A loop phenylalanine, nestled against the framework of a nanobody (VHH), marked the binding site examined on the IrrE N-terminal-like domain-containing protein of Clostridium perfringens. However plausible, all structures and binding effects described here were computed, not measured.

Target sequence: MKIKNLVNELIKKYETRDPFILAKAKGIRICKENLGNLYGYSSTYKREMSIHINSKYSEEIQKLVCAHELAYLLMYPKETCHIVFDLSTSNNPDFEKYIKIFMNHLIVSDDILDKFF

Starting nanobody: QVQLVETGGGLVQPGGSLRLSCTASGFTNSILRMLWVRQAPGKGLEWLSQINWRTGSKTYADSVKGRFTISRDNAKNTLYLQMNSLQPDDTAVYFCARLSGGDNRPAKLYWGQGTQVTVSS

Predicted starting complex, target first:
Amino acid sequence: MKIKNLVNELIKKYETRDPFILAKAKGIRICKENLGNLYGYSSTYKREMSIHINSKYSEEIQKLVCAHELAYLLMYPKETCHIVFDLSTSNNPDFEKYIKIFMNHLIVSDDILDKFF
Amino acid sequence: QVQLVETGGGLVQPGGSLRLSCTASGFTNSILRMLWVRQAPGKGLEWLSQINWRTGSKTYADSVKGRFTISRDNAKNTLYLQMNSLQPDDTAVYFCARLSGGDNRPAKLYWGQGTQVTVSS
């Protein structure tokens, strides 16, 4: 699948599954700050990409938000904004299916995915 | 210095209508997107609608599609949410949010203080 191939190329090129390292390698600025109840958001403005992550949540949630927004920025580069209100709710609900596929390939190994698909 | 102020909330009977306004002041940067979000008592944030400022494209959450309409008045620097067919489950604090670009900086999301909408007999 196109999404699986995109993820595999990222992992091969940068030798990591860590979304923070991958975002940095793609030139994406990571901003951690208190965002109240919001999980995070990403934006592209004048060709600069950023991921804003709510620092009040656990490191595990921050990693998932980073992976989620990384998927959005890589898969939908023409969209200028993606806001995550929780991990199941965003301002772009039609894209969530495909973002979840990206995340499943990035965070869970191919061996685990083969058992479930 | 920058500010988003929501007005137009209040008490309304089921089936009624309200129009919320969000007025921006103090901003010098470009608007990329504006949004309406709500938070019911004891619940998380729920995205309702957004408008892409460049294209005018509007999207809505399934829960409000057909009942709520987002609109804008660029001359008044104001965002609107027309809410029709209100039900008790629509009771919440309603927030407007603005994504704006900055010079040599990533875009930033700004929030208003919120306005209370209560739907009750």

Residues were numbered sequentially along each chain, not by an antibody scheme. The phenylalanine, target F85, lay against binder V37, L45 and W47. CDR1 and CDR2 reached target loop residues T80 and N91, while CDR3 covered strands bearing target R29, Y41, Y45 and H52. Each round modified the current lead, initially the starting design, and was compared with it.

Round 1 tested L99V in CDR3, where the leucine had rested on target Y41 and C81. What the substitution produced was essentially unaltered predicted binding, and it was not retained. Valine kept C81 but lost Y41, binder R33 stopped packing against C81, and the backbone of binder A107 gained a hydrogen bond to target S43. These changes may have offset one another.

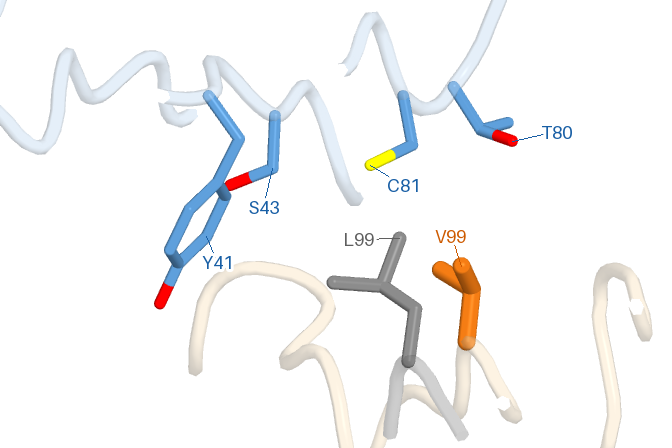
L99V is shown with target Y41, S43, T80 and C81, with the old side chain in gray, the new one in orange and target residues in blue. Throughout, dashed lines are the polar contacts of just the one model drawn; the description keeps to bonds found in a majority of the models.

Round 2 combined Q50Y in CDR2 with L109N in CDR3. The glutamine had hydrogen-bonded to target N91, and the leucine had lain against target Y41 and I83, with a backbone hydrogen bond to Y41. With both substitutions made, recognition was predicted to deteriorate sharply. The variant could not be placed reliably on the target. Crowding near N91 or loss of a nonpolar contact could have been responsible, but the two were not separated.

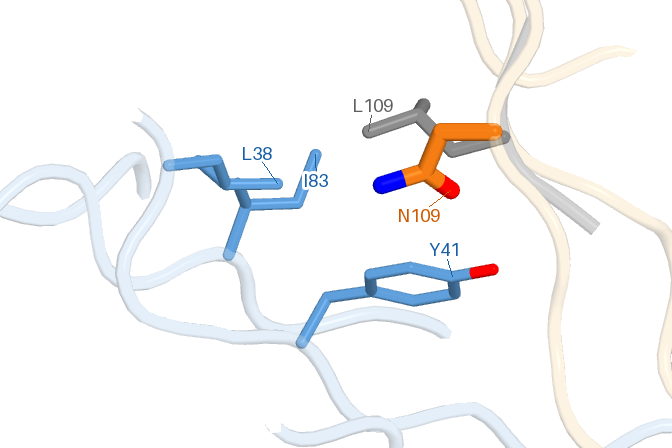
L109N is shown with target L38, Y41 and I83, with the variant superimposed on the earlier design's pose.

Round 3 paired R33K in CDR1 with R105G in CDR3. R33 had hydrogen-bonded to target T80 and contacted C81, whereas R105 had only grazed target R29 and Y45. The predicted effect on affinity was beneficial, and the variant became the current lead. K33 lay against C81 and hydrogen-bonded to its backbone, while G105 remained peripheral. Binder Q50 exchanged its bond to the N91 backbone for one to target N92, and binder L99 gained contact with target S43. Removing a positive charge near R29 may have helped, although neither substitution could be credited alone.

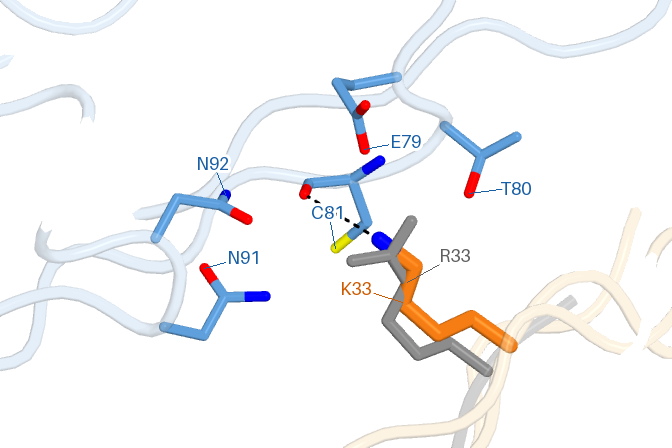
R33K is shown with target E79, T80, C81, N91 and N92.

Round 4 introduced A107Y in CDR3, where the alanine had sat against target Y45. What this produced in the model was far weaker binding. No dependable arrangement of the complex emerged, suggesting that an aromatic ring did not fit the space occupied by a methyl group.

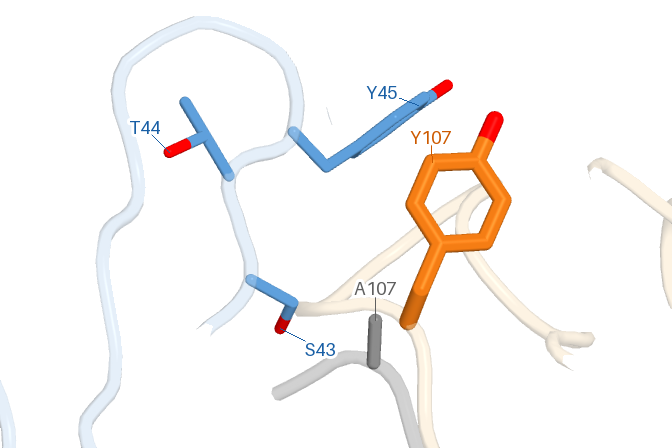
A107Y is shown with target S43, T44 and Y45.

Round 5 examined G102V, at a CDR3 glycine that had only brushed target Y45. With valine in place, recognition was expected to improve, and the substitution joined the current lead. V102 still made only marginal contact with Y45, so the contacts did not explain the gain. Replacing a flexible glycine may have steadied the loop.

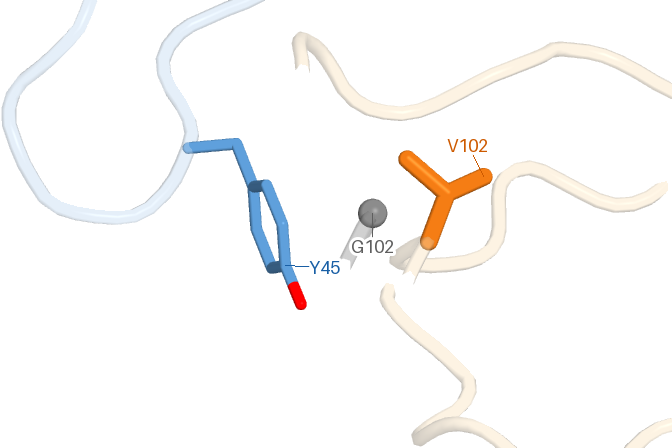
G102V is shown with target Y45.

Round 6 applied G101I to the adjacent glycine, which had also made only glancing contact with target Y45. The computed effect on affinity was strongly detrimental. Isoleucine packed against Y45, but binder A107 lost its own contact there, and binder K33 no longer packed against target C81. The added side chain appeared to disturb existing interactions.

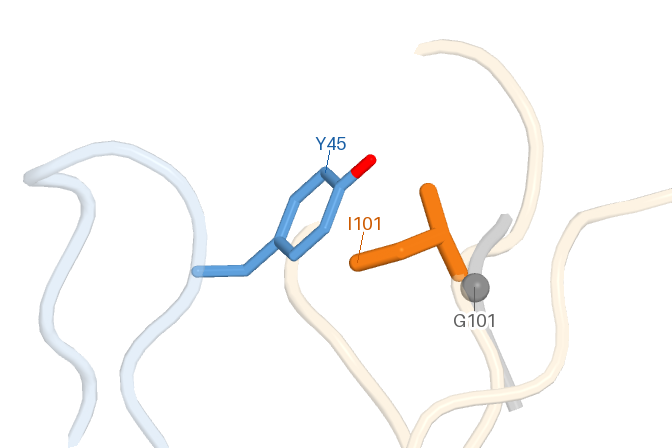
G101I is shown with target Y45.

Round 7 tested A107P, again replacing the alanine beside target Y45. The substitution produced weaker predicted binding. Proline preserved the Y45 contact, but binder L99 parted from target S43. The ring's extra bulk or its constraint on the backbone may have shifted CDR3.

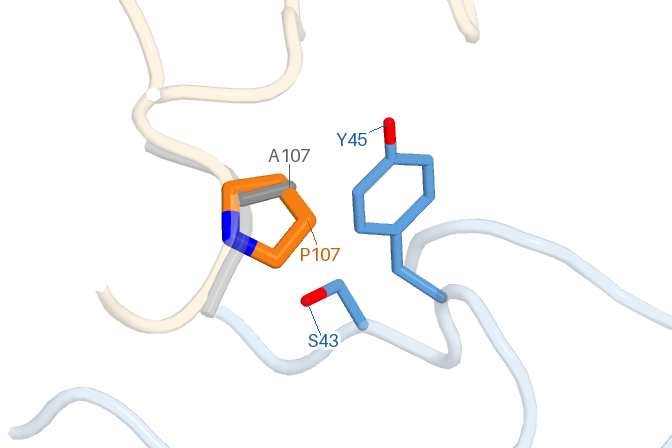
A107P is shown with target S43 and Y45.

Round 8 placed A107V at the same contact with target Y45. With this substitution, modelled recognition deteriorated greatly. Valine touched both S43 and Y45 of the target, yet binder K33, L99 and P106 lost their packing against target C81, S43 and S50, respectively. Even a modest enlargement seemed to unseat other parts of the interface.

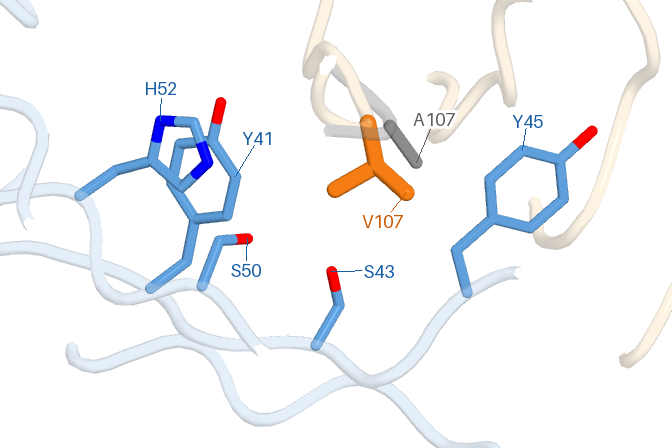
A107V is shown with target Y41, S43, Y45, S50 and H52.

Round 9 introduced P106N in CDR3, where the proline had rested on target R29, S50 and H52. The expected effect on affinity was detrimental. Asparagine hydrogen-bonded to H52, and the backbones of binder N104 and A107 bonded to R29 and H52, respectively. However, binder L99 lost contact with target S43, as did A107 with target Y45. Polar groups must give up water to pair, so the new bonds probably failed to repay the lost packing.

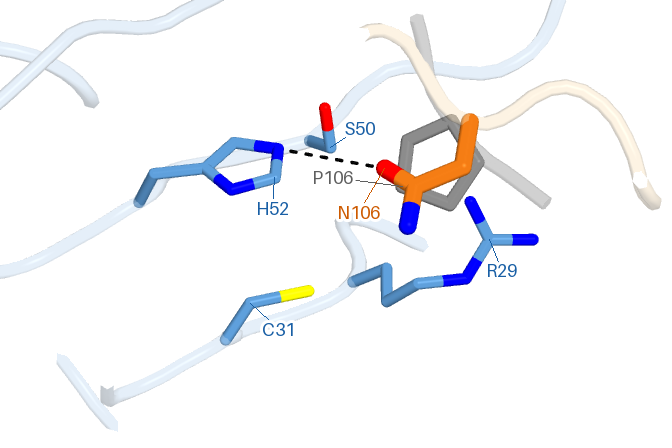
P106N is shown with target R29, C31, S50 and H52.

Round 10 examined G101F, at a glycine on the fringe of target Y45. What phenylalanine produced was much weaker predicted binding, and the position of the nanobody became uncertain. Together with G101I, this suggested that the position lacked room for a large side chain or needed the backbone freedom of glycine.

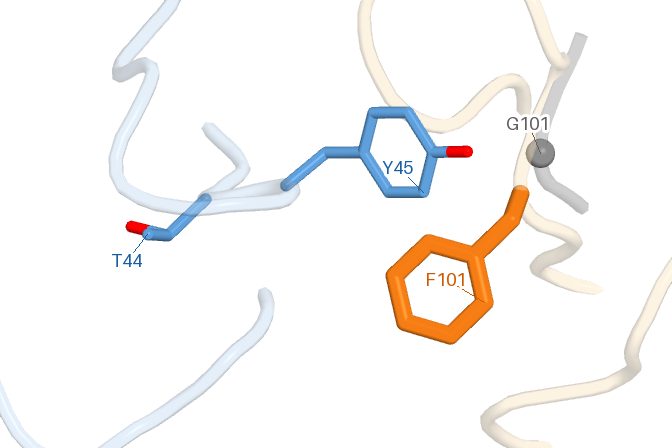
G101F is shown with target T44 and Y45.

Round 11 tested Q50S, replacing the glutamine that hydrogen-bonded to target N91. Once it was made, recognition was predicted to deteriorate severely. Serine scarcely reached N91, and binder L99 moved from target S43 to Y41. Although polar, serine was probably too short to maintain the bond.

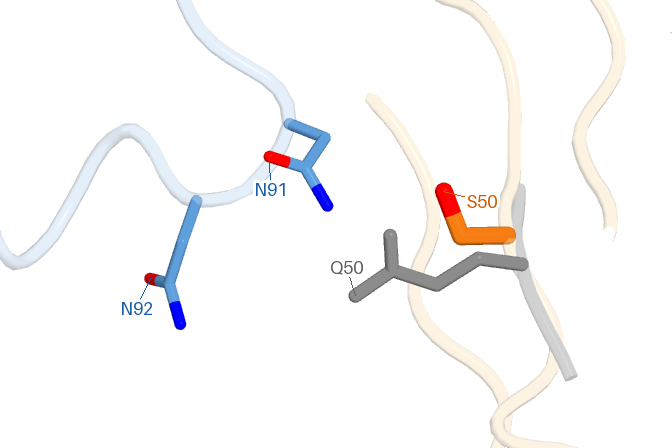
Q50S is shown with target N91 and N92.

Round 12 combined Q50S, at the same bond to target N91, with N104S, at a CDR3 residue lacking any persistent target contact. The modelled effect on affinity was strongly detrimental. S50 again fell short of bonding to N91, and S104 found no stable partner. The backbone of binder V102 gained a hydrogen bond to target Y45, while binder L99 lost target S43. Given the preceding round, Q50S was likely sufficient to explain the decline.

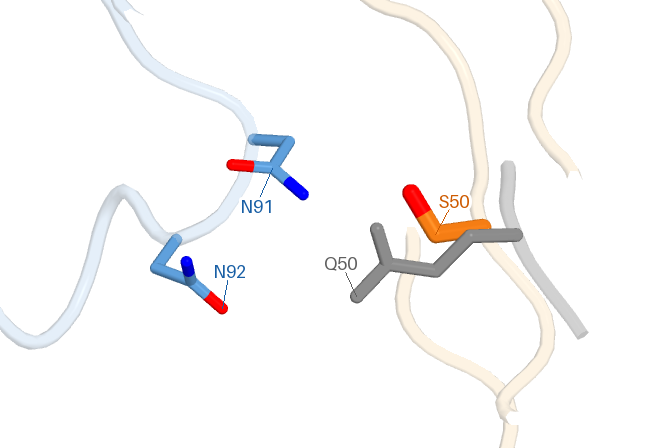
Q50S, from the variant also carrying N104S, is shown with target N91 and N92.

Round 13 applied L109M to the leucine that lay on target Y41 and I83 and bonded to Y41 through its backbone. The result was weaker computed binding. Methionine retained these interactions, and binder V102 added a backbone hydrogen bond to target Y45, so the contacts left the loss unexplained. The branched, less flexible leucine may have fitted this nonpolar patch better.

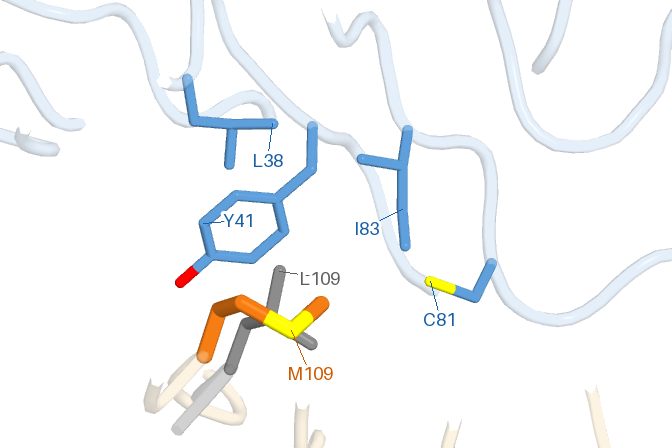
L109M is shown with target L38, Y41, C81 and I83.

Round 14 paired L32D in CDR1 with P106A. The leucine had contacted target Y45, and the proline target R29, S50 and H52. With both replaced, recognition was expected to deteriorate. D32 left Y45 to contact and hydrogen-bond with target T80, A106 merely skimmed target R29, Y45, E48 and S50, and binder K33 lost its packing against target C81. Either substitution could have contributed by removing nonpolar surface.

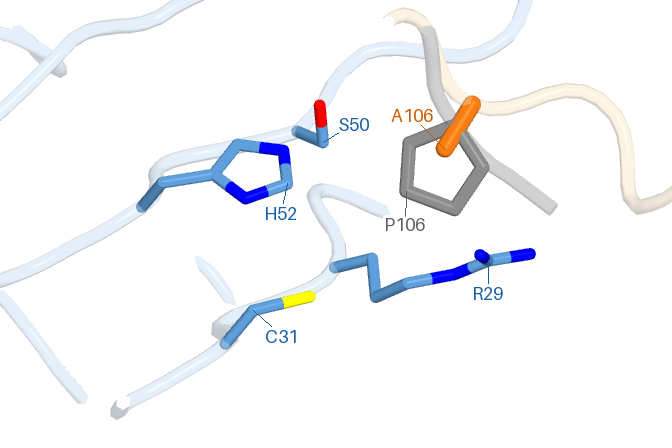
P106A is shown with target R29, C31, S50 and H52.

Round 15 introduced P106R at the proline seated on target R29, S50 and H52. The predicted effect on affinity was detrimental. Arginine packed only against R29, bringing like charges together, although binder W111 gained contact with target F85. Repulsion may have added to the cost shared by all replacements tested here, the loss of proline's compact, rigid fit.

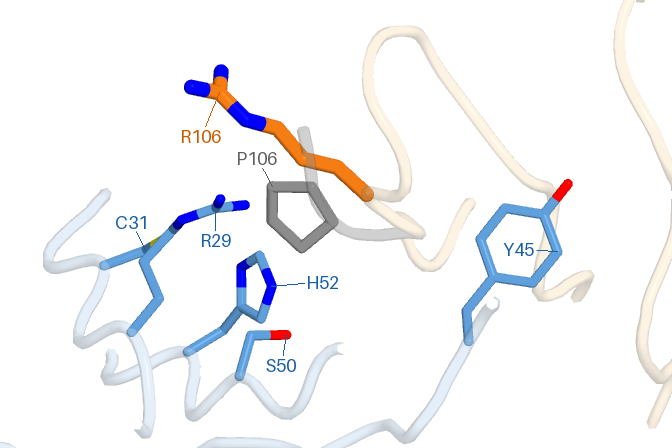
P106R is shown with target R29, C31, Y45, S50 and H52.

Round 16 examined A107I at the alanine facing target Y45. What isoleucine produced was far weaker modelled binding. The complex had no well-defined geometry, consistent with the limited room inferred from tyrosine, proline and valine.

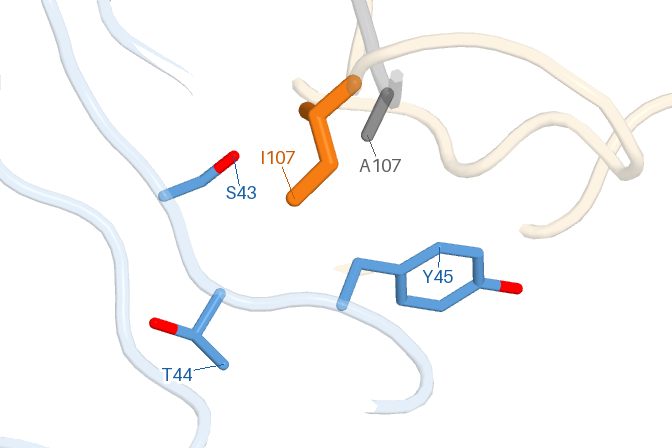
A107I is shown with target S43, T44 and Y45.

Round 17 tested K33Q, where the lysine of the current lead lay against target C81. With glutamine in place, recognition was predicted to improve, and the substitution was retained. Q33 only lightly touched target T80, C81 and N91, while binder N52 in CDR2 gained a hydrogen bond to T80. A shorter, neutral side chain may have allowed that neighboring bond to form.

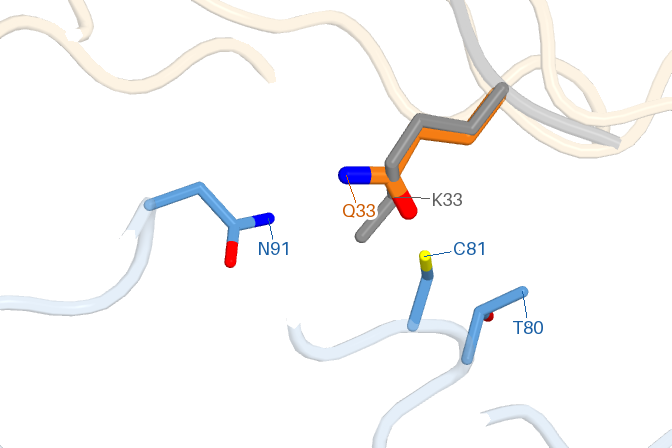
K33Q is shown with target T80, C81 and N91.

The best design overall carried R33Q, G102V and R105G relative to the starting nanobody and ranked far above it in predicted binding, with a confidently modelled interface.

Final sequence: QVQLVETGGGLVQPGGSLRLSCTASGFTNSILQMLWVRQAPGKGLEWLSQINWRTGSKTYADSVKGRFTISRDNAKNTLYLQMNSLQPDDTAVYFCARLSGVDNGPAKLYWGQGTQVTVSS

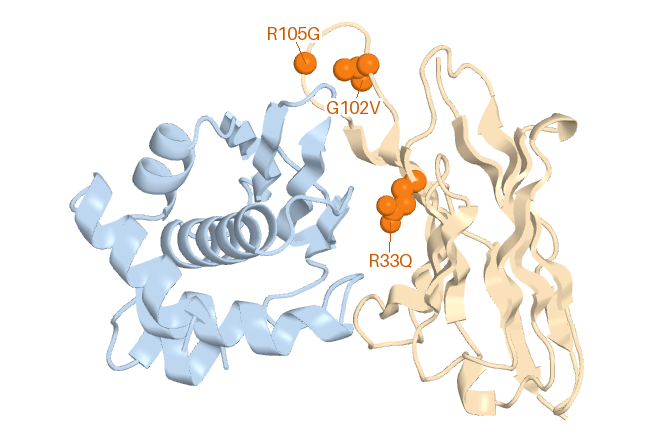
The whole final complex is shown with the target in pale blue, the binder in pale orange and the side chains that differ from the start as orange spheres.

Taken together, the predictions favored a largely nonpolar binding face with well-placed hydrogen bonds. Binder L35, V37, L45, W47 and W111 covered target L38, I83, F85, N91 and P93, although these positions were never varied. Binder L32 lay on target Y45, and L99, where valine was tolerated, lay on target S43 and C81. On the target strands, the preferred binder residues were a rigid proline at 106 against R29, S50 and H52, a small alanine at 107 against Y45, and leucine at 109 against Y41 and I83. At the target loops, the models favored glutamine at binder position 50, long enough to bond with N91, and a neutral glutamine at 33, which accompanied a bond from binder N52 to T80. Elsewhere in CDR3 they favored glycine at 101 and valine at 102, while glycine at 105 was supported only as part of a pair. They disfavored added bulk at 101 or 107, a shortened side chain at 50, a positive charge at 106 beside target R29, and new contacts from 101, 106 or 107 gained at the expense of existing packing.